# Designing a minibinder against a sugar O-acyltransferase

The target is a Pseudomonadota sugar O-acyltransferase of the sialic acid O-acetyltransferase NeuD family.

Target sequence: MRIRSIFLVGAGGHGKVVLDALIRSDVAIDKICILDSNTALLGKELCGLKINIPIIQNGLEQGEFHIAIGNGKIRQNLYLQLLGIGSMPLSVIHPDAVVSRFSTIGLGSFIAARAIIAPAAEIGEGSIINHGAVVDHDCTVGSFSHVAPNVTLGGAVKVGARVLIGAGANILPNIKIGDDAVIGAGAVVLNDIAAGETYVGVPATSISRSNCD

Starting binder sequence: MERTYQVRVFDHNDEELANFEYTIDDPEEIVRNLARYARVPDIGRIVVRELDADGEPDPSTEIVRRRDR

In silico complex, binder last:
Amino acid sequence: MRIRSIFLVGAGGHGKVVLDALIRSDVAIDKICILDSNTALLGKELCGLKINIPIIQNGLEQGEFHIAIGNGKIRQNLYLQLLGIGSMPLSVIHPDAVVSRFSTIGLGSFIAARAIIAPAAEIGEGSIINHGAVVDHDCTVGSFSHVAPNVTLGGAVKVGARVLIGAGANILPNIKIGDDAVIGAGAVVLNDIAAGETYVGVPATSISRSNCD
Amino acid sequence: MERTYQVRVFDHNDEELANFEYTIDDPEEIVRNLARYARVPDIGRIVVRELDADGEPDPSTEIVRRRDR
């Protein structure tokens, strides 16, 4: 198990965050292989580790992967691609995260330092619960969603798949947020949000103009 | 002999979850791996088509695998 390589996909800013969490979790550096598709990164390093290109490499089917890419649709596509070749998703939970023993965390998710996952919360696969975010009791966060730093989800909030909740947003208890929705940073969400909608502000309102008077 | 395939993955509402290309000897291996691991997202259907010489998916080579909930 510990002799298997860990393939960290994504050499951008979030890649640094996940790499740091892996090292703080006592993962040996020589087990970590950084992958990216951007050829402009050839010959460059992520925090002192070589960036390897392309993403699809020999040995993936014998190792574990974590997708450190912020965009939920891109992360979902790569997750399924790597599953398809037989690689295993790896969850990364920072040692300074506070995760209830009564919660569930889907494979391939990232839980950052100082994030709180409360009892009966359910985190879907490949999701990001970022620095200092609070997922309160009985919340669900759908797969490949990103709960950005310092977001607070009130109790029993239901977040769909591929949702982006911008940094510092506050979601009141019992709110439902549909798939592919985007919540602006600092927003205060007082009502359910339909799939694909973008809400911003305090109180949060839709910036879709289709229903604007 | 390895061939390149387009793989499309859909949920139970026929929403596309993934679309990628992969080069492999046996395309059924892609299907088996996805079916075995995939609780997330909730995969309903996997469609695999071989790419022709022009890089276009060939419908006559289609493999469709449905996952029951």

Every structure and outcome here is a computed view of the interface, not a laboratory measurement.

1. What is the expected effect of the binder mutations F20R and E21D? They are expected to diminish binding, so the starting design remains the current lead. In the binder's second strand, F20 rests against target L80 and Q81, while E21 only grazes Q81. The mutant cannot be placed reliably on the target. Putting a charge where a ring covered a leucine is a plausible cause, though the two mutations are not tested separately.

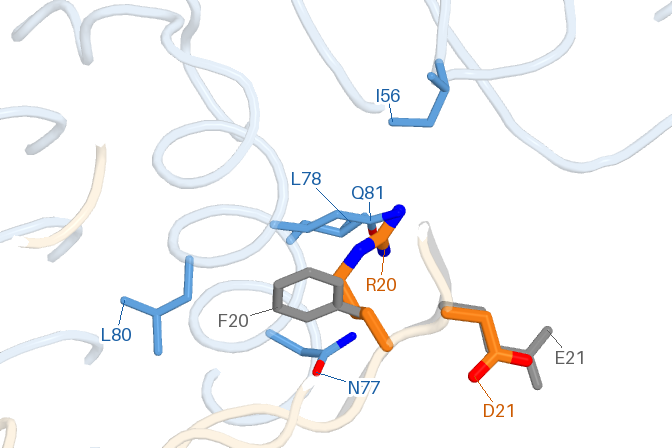
F20R and E21D, laid onto the earlier design's pose near target L80 and Q81, with old side chains gray, new ones orange and target residues blue. Throughout, dashed lines are the polar contacts of just the one model drawn; the discussion ignores those that don't recur across predictions.

2. Is the L17V, F20S mutant predicted to bind more strongly than the current lead? No, it is predicted to be weaker and is set aside. Binder L17 lies against target Q76 and forms a backbone hydrogen bond with it, while F20 covers L80 and Q81 on the same target helix. With both side chains shortened, no dependable binding position emerges, perhaps because too much nonpolar surface is gone.

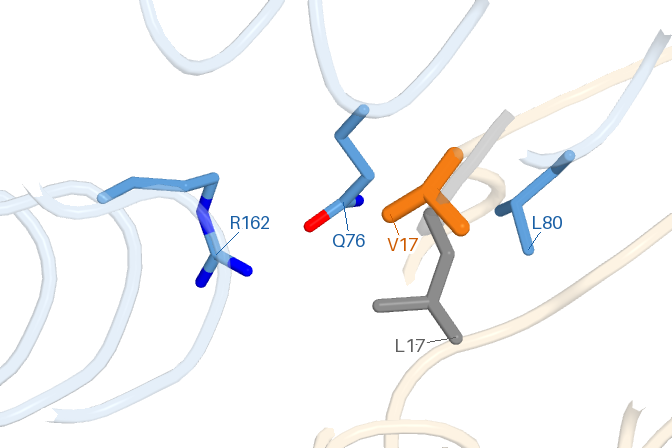
L17V beside target Q76, L80 and R162.

3. Should R67Q go into the next round? Yes; it is predicted to boost binding, and this mutant becomes the current lead. Position 67, in the binder's fourth strand, makes no lasting contact with the target as either arginine or glutamine. The mutation removes a positive charge, but the contacts do not explain the gain.

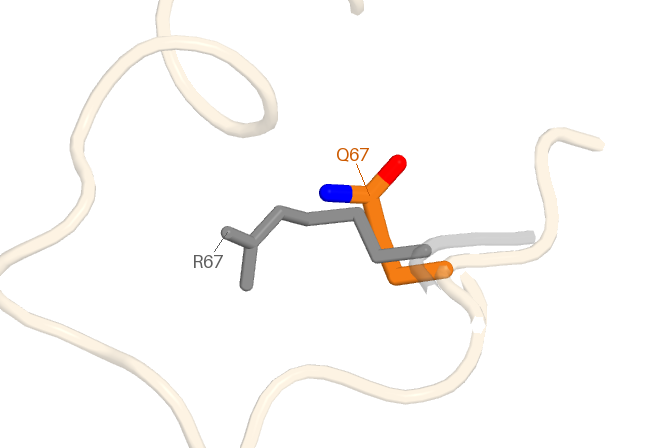
R67Q, with no target residue near enough to be drawn.

4. Should Y22H with D68A take priority when choosing binders to make? Yes; predicted binding rises, and both mutations are carried forward. In the second strand, the smaller histidine ring sits against target I85, as the tyrosine did. Binder loop position 68 loses a negative charge but has no steady contact before or after. Nothing in these contacts shows which mutation helps.

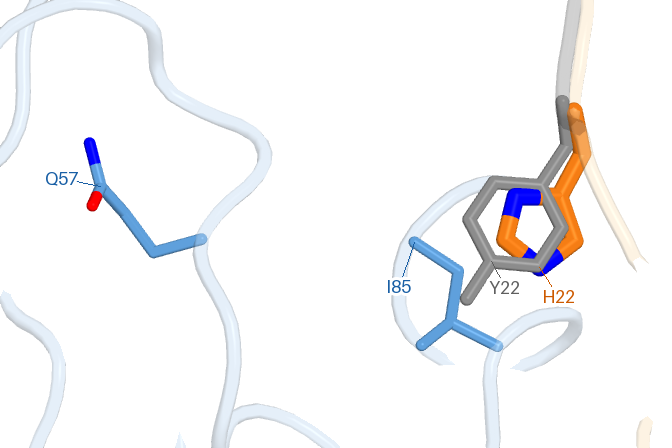
Y22H beside target Q57 and I85.

5. How is Y37F expected to affect binding? It should have about no effect, so the current lead keeps its tyrosine. This binder loop residue leans on target L83, and without its hydroxyl it also reaches target M88. Elsewhere, binder P41 picks up target Q76 while binder L34 loses target L83. The hydroxyl appears dispensable, and the rearranged contacts bring no clear advantage.

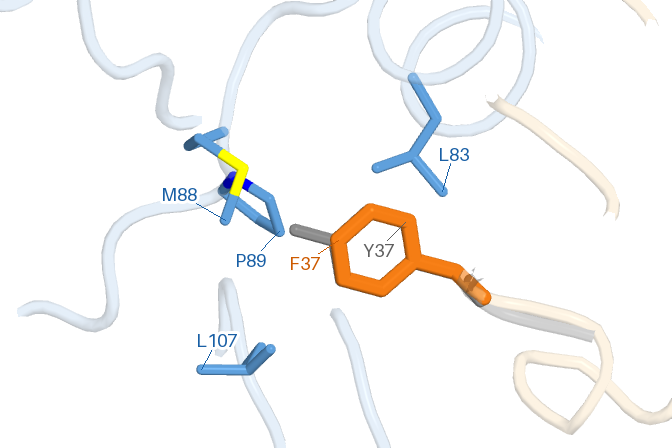
Y37F among target L83, M88, P89 and L107.

6. Is the A35L, R39N mutant a stronger predicted binder than the current lead? Yes, and it takes over as the lead. Position 35, in the binder's helix, has no steady target contact with either side chain. In the following loop, N39 brushes target E125, where R39 had no regular partner. Binder Y37 gains contact with target L107, and binder L34 loses target L83. The loop may settle more favorably, but neither mutation can be credited alone.

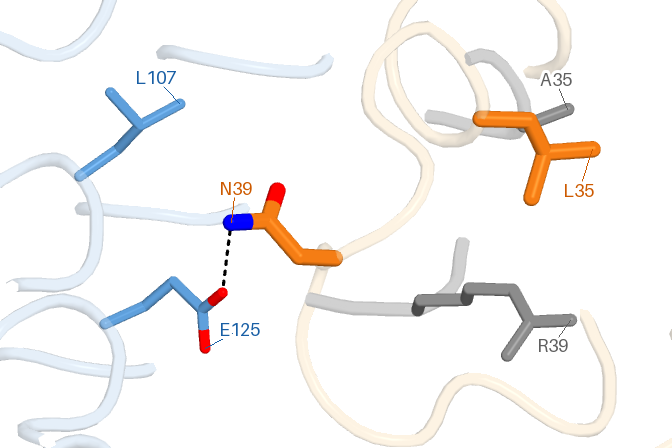
R39N and A35L, with target L107 and E125.

7. Do V9I and F20M belong in the next round? No; they are predicted to undermine binding severely and are dropped. In the binder's first strand, I9 presses on target L80, which valine only skimmed. M20 still meets target L80 and Q81, and binder P41 also reaches L80, but the backbone hydrogen bond between binder N19 and target N77 disappears. Extra bulk at 9 or a flexible chain replacing the flat ring at 20 may shift the second strand.

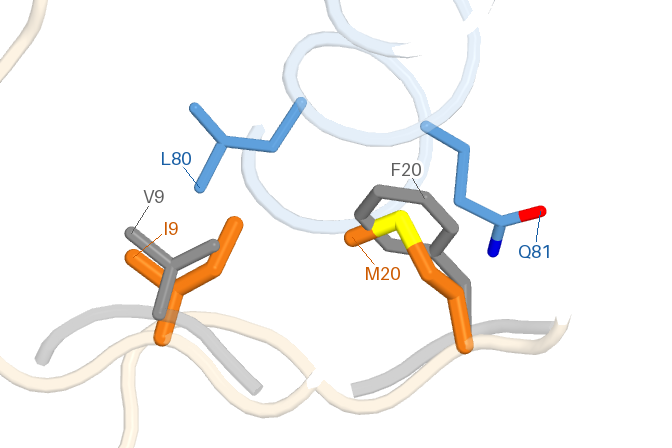
F20M and V9I beside target L80 and Q81.

8. Should the L17F, Y37S mutant be prioritized? No; predicted binding falls sharply, and the current lead stands. F17 touches target Q76 and L80 but lacks the backbone hydrogen bond that L17 made with Q76. S37 gives up the tyrosine's contacts with target L83, P89 and L107. Either the missing bond or the uncovered nonpolar patch could account for the fall, and both may contribute.

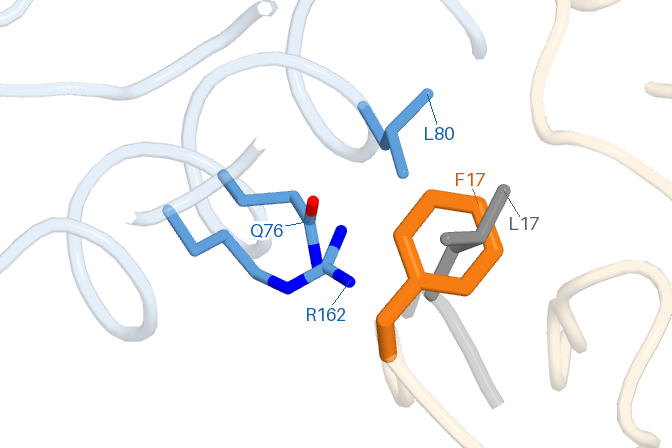
L17F near target Q76, L80 and R162.

9. What effect is expected from N19E? Essentially none, so the current lead retains asparagine. This second-strand position keeps its backbone hydrogen bond to target N77. A bond made by the main chain does not require a particular side chain, which probably explains why the added negative charge is tolerated.

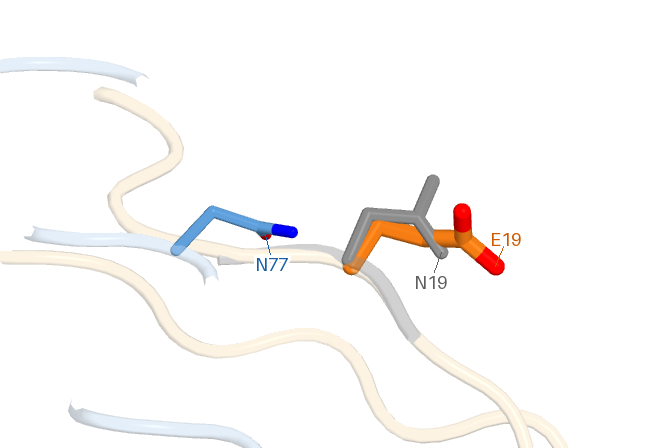
N19E beside target N77.

10. Do F20A and Y37F together give a stronger predicted binder? No, a far weaker one, and the pair is discarded. A20 still touches target Q81 but no longer reaches L80. F37 keeps target L83 and L107 while trading P89 for M88. New contacts from binder L17, H22 and I30 to target L80, Q81 and G84, respectively, do not compensate. Since Y37F alone is about neutral in mutant 5, losing the ring at 20 is the likelier cause.

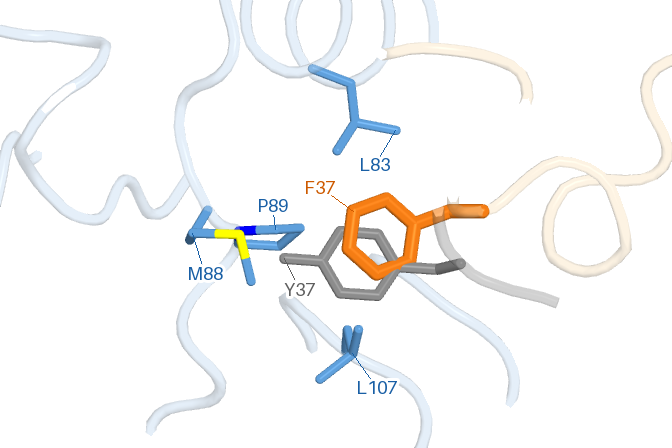
Y37F, shown with target L83, M88, P89 and L107.

11. Should N19R advance to another round? It is optional; predicted binding seems unaffected, and the current lead stays as it is. Arginine preserves the backbone hydrogen bond to target N77. With neutral, negative and positive residues all faring alike, binder position 19 appears to contribute mainly through its main chain.

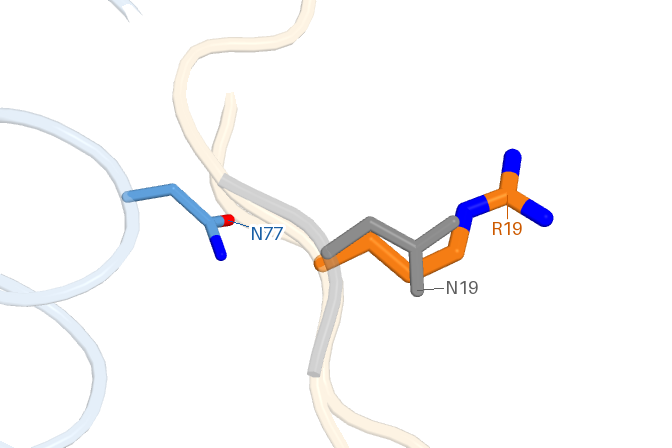
N19R next to target N77.

12. Does the E29R, N39G mutant deserve priority? There is no particular reason; predicted binding is about unchanged, and neither mutation is kept. In the binder's helix, E29 only grazes target G84, whereas R29 forms a salt bridge with target E61. G39 skims target E125 as the asparagine did, and binder P41 gains target L80. The salt bridge may be worth little in competition with water, or glycine's flexibility may offset it.

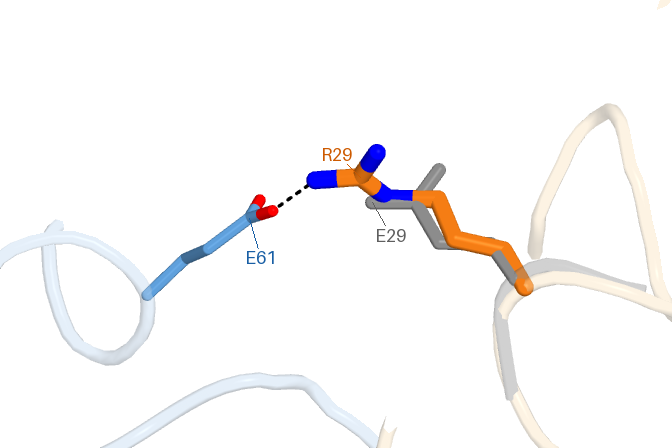
E29R with target E61.

13. What are N19E and H22R together expected to do to binding? They are expected to diminish it greatly and are left behind. E19 holds the backbone bond to target N77. R22 keeps the histidine's contact with target I85 and adds a hydrogen bond to the backbone of target G84. Because N19E alone changes little, suspicion falls on H22R. A long, charged chain may suit the I85 surface less well than a ring, although the contacts themselves reveal no loss.

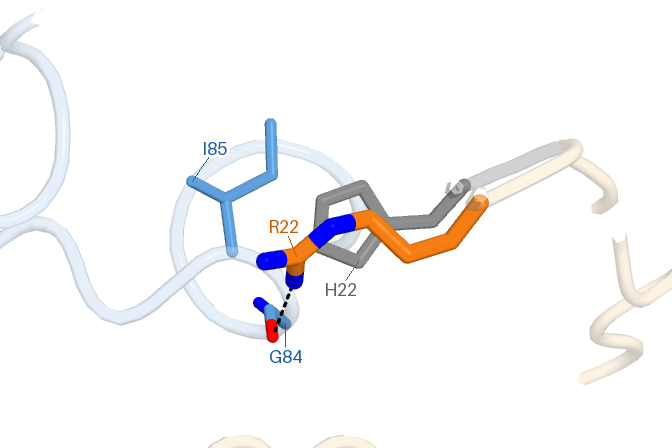
H22R beside target G84 and I85.

14. Is the N39R, R65L mutant predicted to bind more tightly than the current lead? No, it is predicted to be weaker, so the lead holds. Restoring arginine at binder position 39 leaves only the same faint touch on target E125, with no salt bridge. Position 65, in the binder's fourth strand, has no stable target contact either way. The result fits mutant 6 in disfavoring R39, but both comparisons include a second mutation, and the contacts offer no explanation.

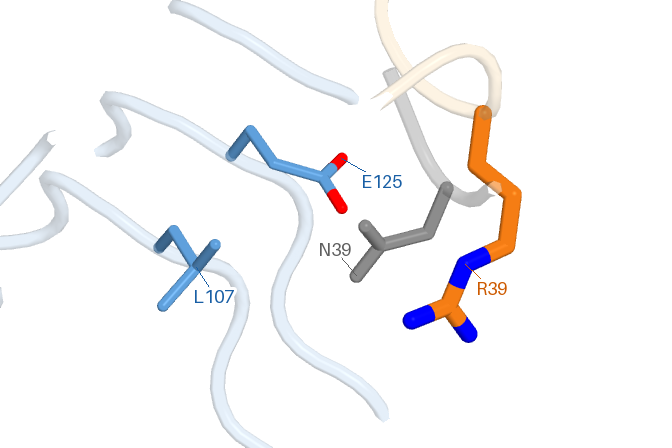
N39R near target L107 and E125.

15. Should N33R go forward? No; it is predicted to undermine binding badly, and N33 stays. From the binder's helix, the asparagine hydrogen-bonds to the backbone of target G84 and lies against G84 and G86. Arginine keeps these contacts and adds a salt bridge with target E61, plus packing and a hydrogen bond to the backbone at target I85. Binder V40 also gains target Y79. These additions do not explain the decline. One possibility is that pinning a long, charged chain against this glycine-rich turn costs more than the new bonds return.

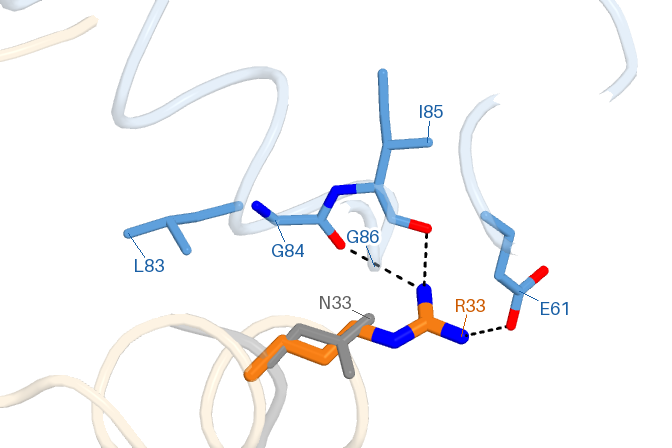
N33R with target E61, G84, I85 and G86.

16. Is L17I with N33Y a mutant to prioritize? No; predicted binding drops steeply, and the current lead is retained. The lead uses L17 to hold target Q76 and N33 to hold target G84 and G86, but the mutant finds no reliable placement. Isoleucine branches close to the backbone and might disturb the Q76 bond, while tyrosine may be too bulky for the turn. The damage cannot be assigned to either alone.

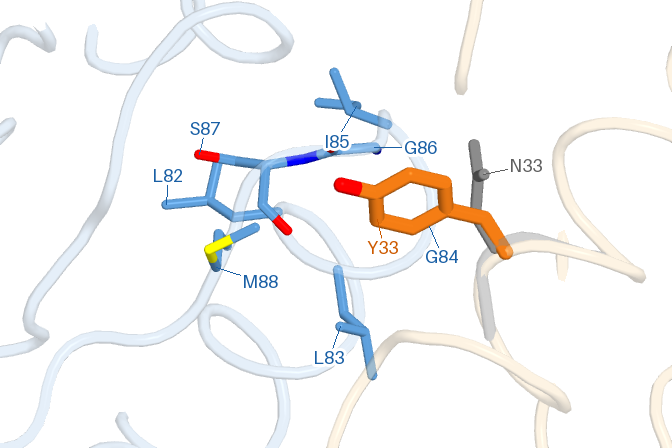
N33Y, laid onto the earlier design's pose beside target L82 through M88.

17. What is the expected effect of Y37F with A38P? The pair is expected to enhance binding, and both mutations join the current lead. F37 retains the tyrosine's contacts with target L83, P89 and L107 and adds M88. Like the alanine before it, P38 makes no steady target contact. Nearby, binder R36 gains a hydrogen bond to the backbone of target L83, and binder P41 meets target L80. Since Y37F alone does little on an earlier lead, proline may stiffen the loop in a shape that suits the ring, though A38P is never tested alone.

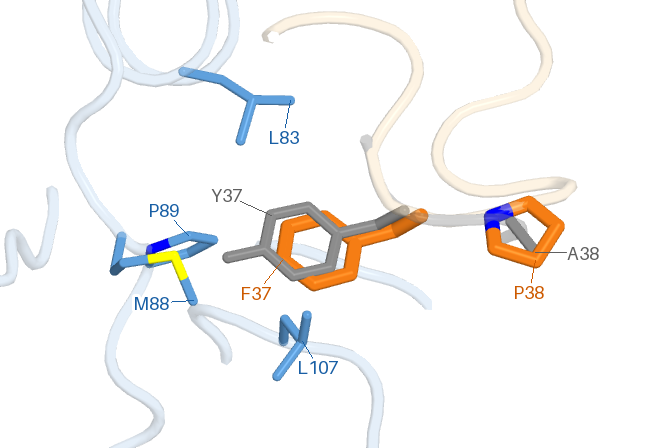
Y37F and A38P, with target L83, M88, P89 and L107.

The best design overall is mutant 17, which carries Y22H, A35L, Y37F, A38P, R39N, R67Q and D68A. It is predicted to bind far better than the starting design, and its interface is modelled with confidence.

Final binder sequence: MERTYQVRVFDHNDEELANFEHTIDDPEEIVRNLLRFPNVPDIGRIVVRELDADGEPDPSTEIVRRQAR

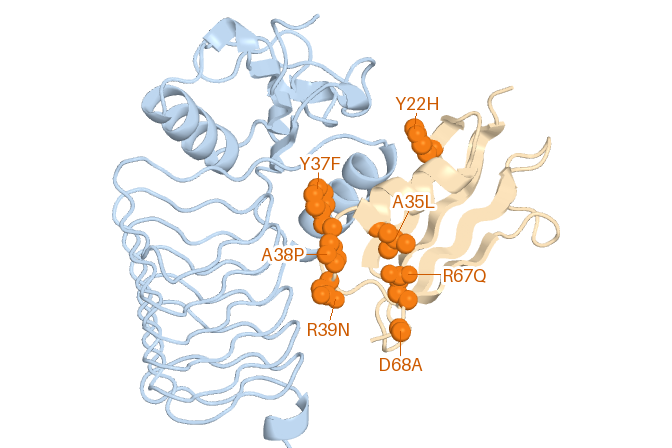
The whole final complex, with the target pale blue, the binder pale orange and side chains that differ from the start as orange spheres.

The predictions favor a binder that lays a strand along the target helix running from Q76 to I85. Binder L17 and position 19 make backbone hydrogen bonds with target Q76 and N77, and position 19 accepts asparagine, glutamate or arginine. Binder F20 covers target L80 and Q81, with V9, A18, L34 and P41 also gathered around L80. A ring at binder position 22, histidine or tyrosine, suits target I85.

Farther along, the predictions favor a compact, polar N33 against target G84 and G86, and an aromatic residue at binder position 37 over target L83, M88, P89 and L107. The best loop combines F37 with P38 and N39, while neighboring R36 bonds to the target's backbone.

They disfavor arginine at binder position 33 and probably at 22. Every mutant that replaces L17 or F20, or removes the ring at 37, also fares worse, though each carries two mutations. Extra contacts alone are a poor guide here: the favored designs keep their backbone hydrogen bonds and their rings on the target's nonpolar patches, and avoid long, charged replacements for H22 and N33.